The starting design was a 120-residue nanobody modelled against a tetracyclin repressor-like C-terminal domain-containing protein from Pusillimonas sp. ANT_WB101. All structures and binding effects described here were predicted by computation, and none was measured.

Target sequence: MSPARSCGCTTGSIATDLHAWAEQFFEEMTSEPGKAMVRDVIASTAGVGAPVPCSAFTREQIQTMLARAASRGEAAPDMDTVMDRFVAPVMYRNLFQSEPMSAERARALIQSCLDNSD

Starting nanobody sequence: EVQLVESGGGLVQPGGSLRLSCTTSTSDFSIAVMGWYRQAPGKQRELVASIDIDGTTEYADSMKGRFTISRDNARNTVFLEMNNLTTEDTAVYYCNALASDREGYLFLYWGQGTQVTVSS

Residues are numbered sequentially along each chain, without an antibody numbering scheme. The nanobody lay against a largely helical surface. Its CDR1, CDR2 and nearby framework covered the target helix bearing Asp84, Ala88, Pro89, Tyr92 and Arg93, while CDR3 reached along the target loop from Val48 to Val52 and made backbone hydrogen bonds with Ala50 and Val52. This design was the first reference, and each new design was made from, and compared with, the reference at that point.

The CDR3 change L106I lowered predicted affinity. Like leucine, isoleucine kept the backbone hydrogen bond to target Val52 and rested against Val52, Met83 and Ala88, and it also reached Val87. Binder Asp52 lost contact with target Pro89. Branching nearer the backbone may have suited the site less well, but the contacts gave no clear explanation.

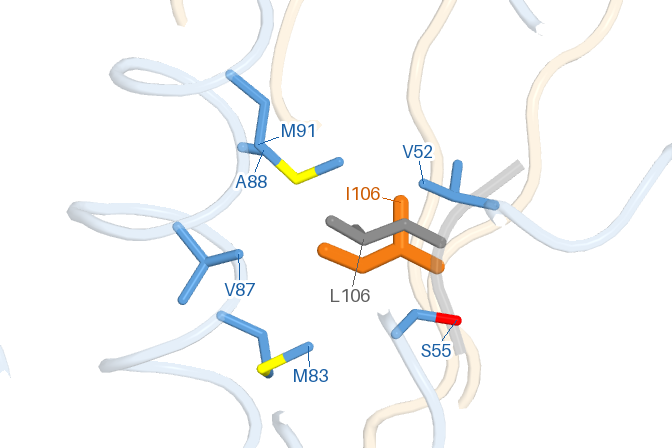
L106I is shown with target Val52, Met83, Val87 and Ala88, with the old side chain in gray, the new one in orange and target residues in blue, as in all the close-ups. Only one of the repeated predictions is pictured each time, with dashes for its possible hydrogen bonds; some don't hold up in repeat predictions, and the text doesn't count them.

With G35F in CDR1, the nanobody was predicted to bind more weakly. The glycine backbone had formed a hydrogen bond with target Tyr92, which phenylalanine replaced with side-chain packing. Despite new contacts with target Asp84 and Leu95, binder Ser50 separated from Tyr92, and binder Val33 and Asp52 from Pro89. The added bulk probably disturbed a close fit against the helix.

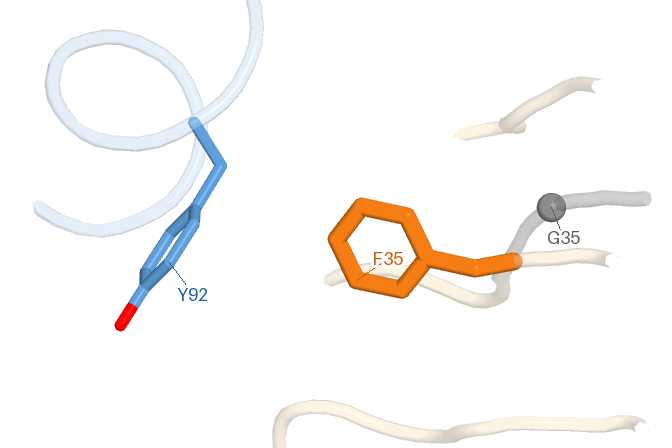
G35F is shown beside target Tyr92.

Predicted affinity was also lower for S100P in CDR3. Serine had donated a hydrogen bond to target Asp84, whereas proline only grazed that residue. Proline has no donor to offer a carboxylate and restricts the backbone, and either property could have contributed.

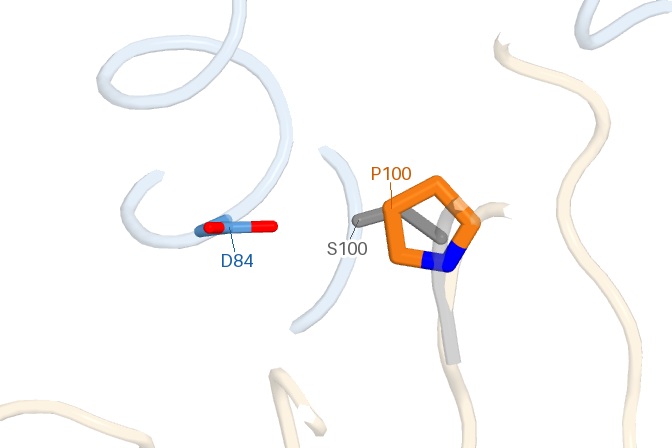
S100P is shown beside target Asp84.

L98E, also in CDR3, was predicted to bind much more weakly. Leucine had rested on target Ala88 and Tyr92. The glutamate design could not be placed on the target with confidence, so its contacts were unknown. A likely cause was the cost of burying a negative charge against a mostly nonpolar surface.

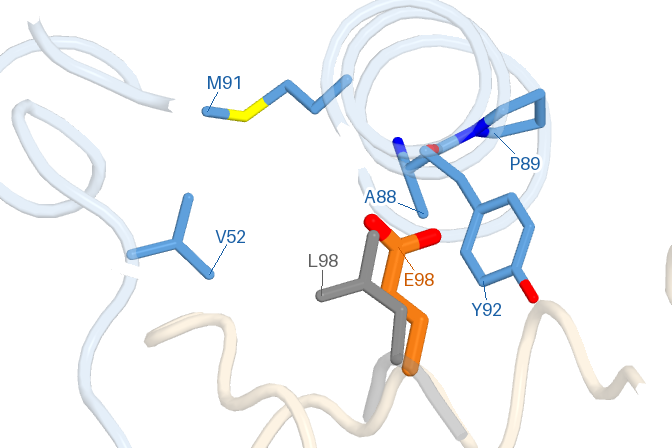
L98E is shown laid onto the reference pose, near target Val52, Ala88, Pro89, Met91 and Tyr92.

The S100Y design had lower predicted affinity than the reference. Tyrosine preserved a hydrogen bond to target Asp84 and added packing against Met83 and Asp84. However, binder Ser30 and Ala32 both lost their hold on Asp84, and binder Asp52 left Pro89. The large ring appeared to gain its contacts at the expense of neighbouring ones.

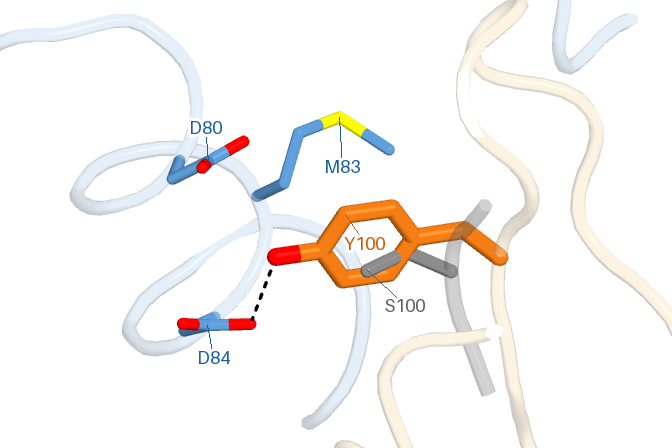
S100Y is shown with target Asp80, Met83 and Asp84.

In CDR2, S50R caused a large drop in predicted affinity. Serine had sat against target Tyr92. Arginine extended to Arg93 and Phe96 as well, but this brought its positive charge close to that of target Arg93. Repulsion, perhaps with crowding, plausibly outweighed the added contact and a new hydrogen bond from binder Glu58 to target Ser98.

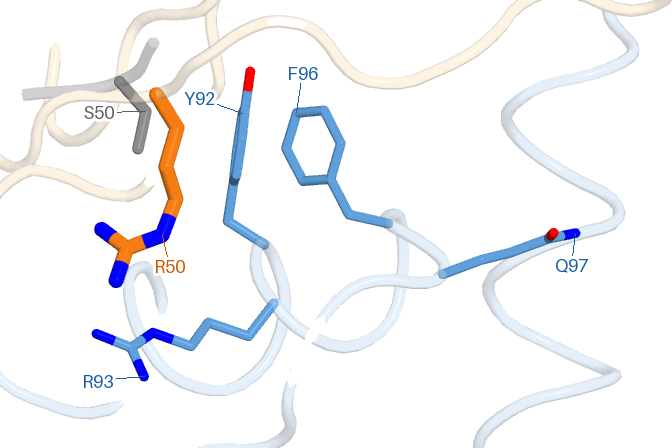
S50R is shown with target Tyr92, Arg93, Phe96 and Gln97.

S100I was predicted to weaken binding. Isoleucine exchanged the serine hydrogen bond to target Asp84 for packing against Met83 and Asp84, while binder Leu106 lost contact with Ala88 and binder Asp52 with Pro89. Nonpolar contact seemed a poor substitute for a hydrogen bond beside this acidic residue.

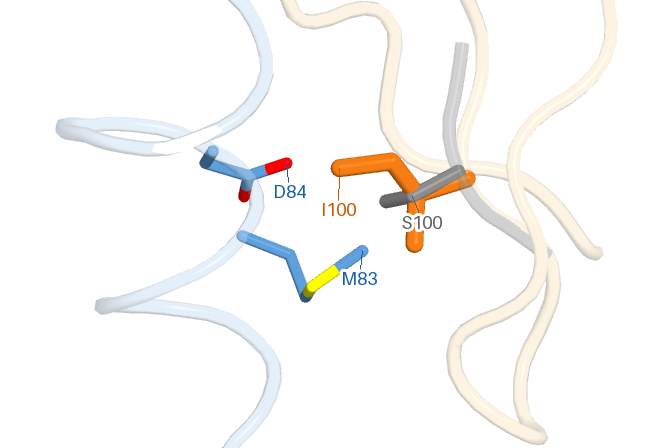
S100I is shown with target Met83 and Asp84.

The CDR2 change E58S left predicted affinity about the same. Glutamate had formed a salt bridge with target Arg93, whereas the shorter serine made only marginal contact with Arg93 and Gln97. Binder Thr56 gained packing against target Arg105. Either the salt bridge contributed little or its loss was offset, and the reference kept Glu58.

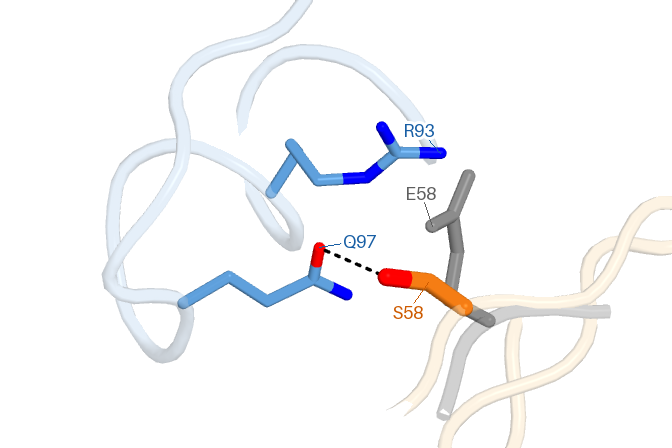
E58S is shown with target Arg93 and Gln97.

With S100N, predicted affinity was higher. Serine had bonded to target Asp84 alone, while asparagine formed hydrogen bonds with both Asp80 and Asp84. Binder Leu106 also gained contact with Val87, although binder Asp61 came near the like-charged target Glu99. The amide was apparently long enough to span two aspartates on successive helical turns without displacing its neighbours. This design became the reference.

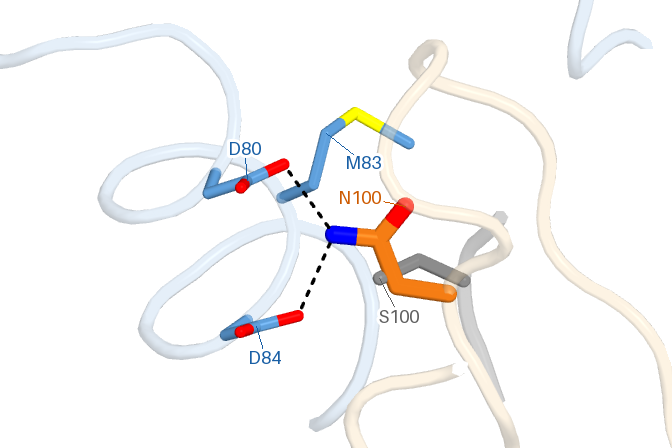
S100N is shown with target Asp80, Met83 and Asp84.

Y109P, at the end of CDR3, was predicted to bind far more weakly than the new reference. Tyrosine had lain against target Gly49. Proline touched Gly47, Val48 and Gly49, but the nanobody shifted on the target. Binder Tyr105 gained a backbone hydrogen bond to Val52, while binder Val33 lost packing on Pro89, Asn96 lost packing on Tyr92, and Asp52 lost a salt bridge to target Arg105. Proline may have distorted the backbone beside the stretch that paired with the target loop.

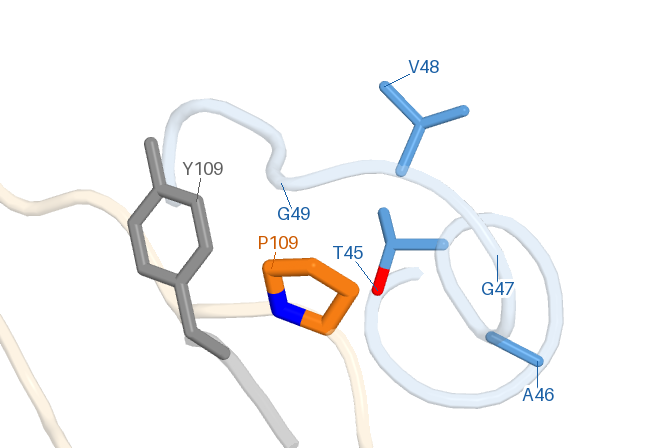
Y109P is shown near target Thr45 to Gly49, with the reference nanobody laid onto the new pose.

At the adjacent position, L108F raised predicted affinity. In the reference, the leucine side chain had packed only against target Phe96. Phenylalanine kept the backbone hydrogen bond to Ala50 and reached a hydrophobic pocket formed by target Val38, Val41, Ile42, Val52 and Tyr92. Target Phe96 now met binder Leu47 and Ser50 instead of Tyr37, and the close approach of binder Asp61 to Glu99 disappeared. Fuller occupation of the pocket probably accounted for the gain, and the change joined S100N in the reference.

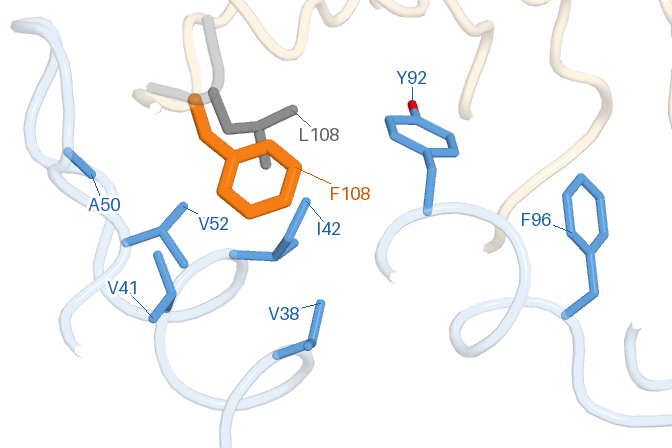
L108F is shown with target Val38, Val41, Ile42, Ala50, Val52, Tyr92 and Phe96.

Predicted affinity was essentially unchanged by L98F. Phenylalanine retained the leucine contacts with target Ala88 and Tyr92 and added Val52 and Met91, but binder Phe108 lost contact with Tyr92. The two rings may have competed for adjoining space. Together with L98E, this suggested that nonpolar character mattered more here than extra size. Leu98 was retained.

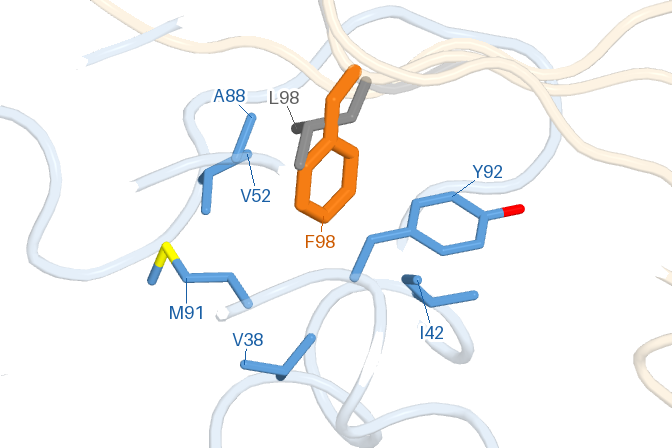
L98F is shown with target Val52, Ala88, Met91 and Tyr92.

The G104H design was predicted to bind more tightly. Neither residue made substantial contact with the target: glycine had lain loosely near Ser55, Arg59, Met79, Asp80 and Met83, and histidine only brushed Ser55, Ala56 and Arg59. Elsewhere in CDR3, Asn100 gained a hydrogen bond to target Arg59, and Tyr105 settled against target Pro51 and Pro53. The benefit therefore seemed indirect, possibly because replacing a flexible glycine favored a better-fitting loop shape. The change was carried into the reference.

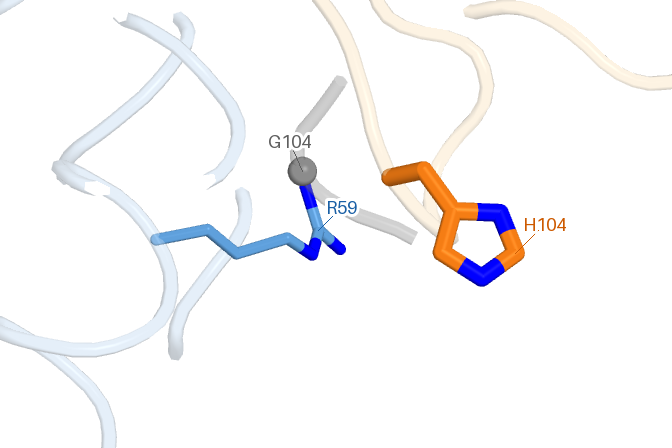
G104H is shown beside target Arg59, with the preceding reference laid onto the new pose.

N100R reduced predicted affinity. Asparagine had been hydrogen bonded to target Arg59, Asp80 and Asp84. Arginine formed salt bridges with both aspartates and packed against Met83, but lost the bond to Arg59. Binder His104 gained contacts with Arg59, Met79 and Asp80, while binder Arg102 left Asp80 and Tyr105 left Pro51 and Pro53. Complementary charge apparently did not compensate for the rearrangement around the longer side chain.

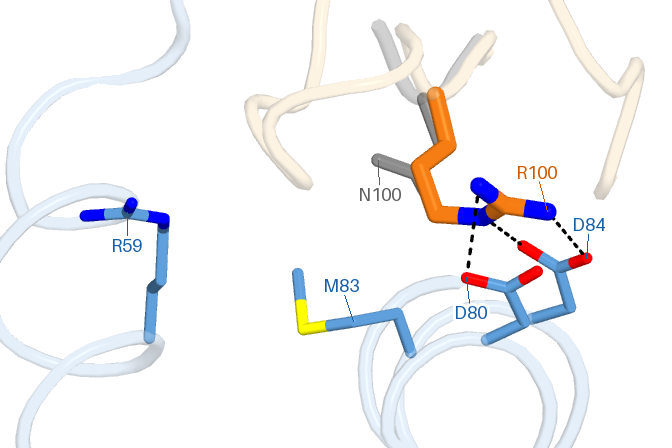
N100R is shown with target Arg59, Asp80, Met83 and Asp84.

For F108V, predicted affinity was much lower. Valine kept the backbone hydrogen bond to target Ala50 but packed only against Phe96, giving up the phenylalanine contacts with Val38, Val41, Ile42, Val52, Tyr92 and Leu95. Binder Tyr37 regained Tyr92 and Phe96, while binder Leu47 and Ser50 lost Phe96. As the comparison with leucine had suggested, the pocket seemed to need a larger side chain to fill it.

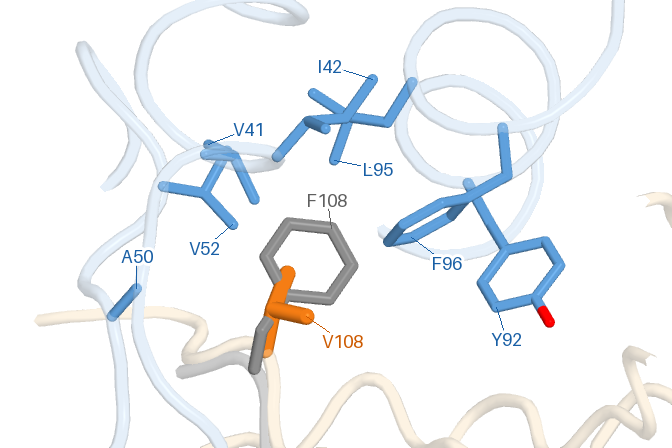
F108V is shown with target Val41, Ile42, Ala50, Val52, Tyr92, Leu95 and Phe96.

The nanobody carrying N100L was predicted to bind much more weakly. Leucine, similar in size to asparagine, lost the hydrogen bonds to target Arg59, Asp80 and Asp84 and packed only against Met83. Binder Arg102, His104 and Tyr105 changed contacts just as they had with arginine. The larger penalty here suggested that polar interactions mattered in addition to loop shape.

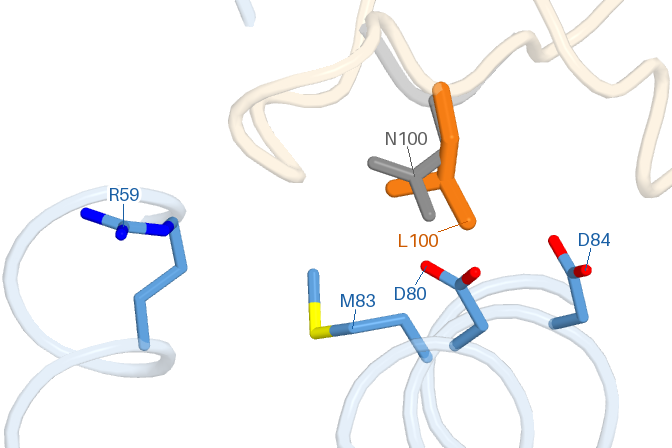
N100L is shown with target Arg59, Asp80, Met83 and Asp84.

G35P lowered predicted affinity sharply. In this reference, glycine made only slight contact with target Tyr92. Proline pressed against that residue and binder Tyr37 gained a hydrogen bond to it, but binder Ser50 and Asn96 lost their packing on Tyr92 and Val33 left Pro89. As with phenylalanine, there appeared to be too little room for the side chain, and proline may also have strained the strand.

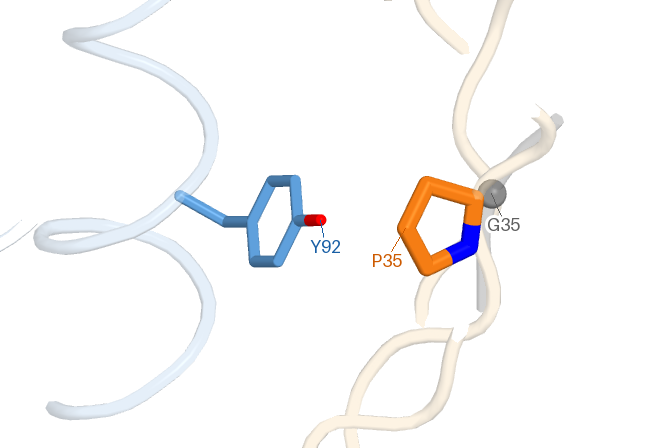
G35P is shown beside target Tyr92.

The best design overall combined S100N, G104H and L108F, all in CDR3. It was predicted to bind much more tightly than the starting nanobody, and its interface was modelled with confidence.

Final nanobody sequence: EVQLVESGGGLVQPGGSLRLSCTTSTSDFSIAVMGWYRQAPGKQRELVASIDIDGTTEYADSMKGRFTISRDNARNTVFLEMNNLTTEDTAVYYCNALANDREHYLFFYWGQGTQVTVSS

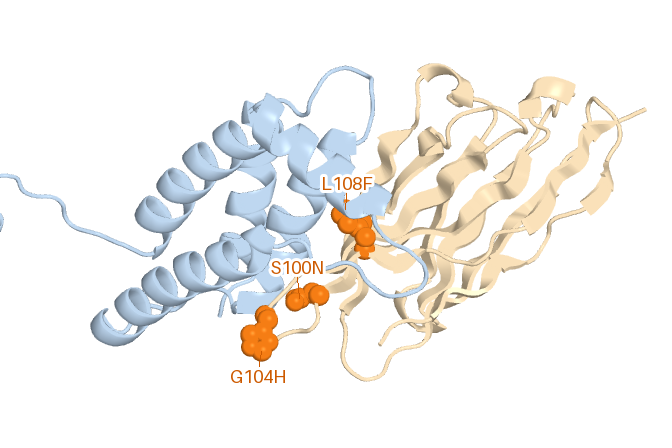
The final complex is shown with the target in pale blue, the nanobody in pale orange and the side chains that differ from the start as orange spheres.

Taken together, the predictions favored a binder that filled the target's hydrophobic pocket and met its charged patch with a compact polar group. At binder position 108, phenylalanine suited the pocket around target Val38, Val41, Ile42, Val52, Tyr92 and Leu95 better than leucine or valine. At position 100, asparagine linked target Arg59, Asp80 and Asp84 and was preferred to serine and to nonpolar or bulky residues, including arginine. Histidine was favored over glycine at 104, apparently through its effect on the loop. Position 98 accepted leucine or phenylalanine against target Ala88 and Tyr92, and leucine was preferred to isoleucine at 106. The backbones of residues 106 and 108 paired with target Val52 and Ala50, whereas the salt bridge from binder Glu58 appeared dispensable.

The predictions also favored keeping Gly35 and Ser50 small where they faced target Tyr92. They argued against proline at binder positions 35, 100 and 109, a negative charge at 98, and a positive charge at 50 beside target Arg93.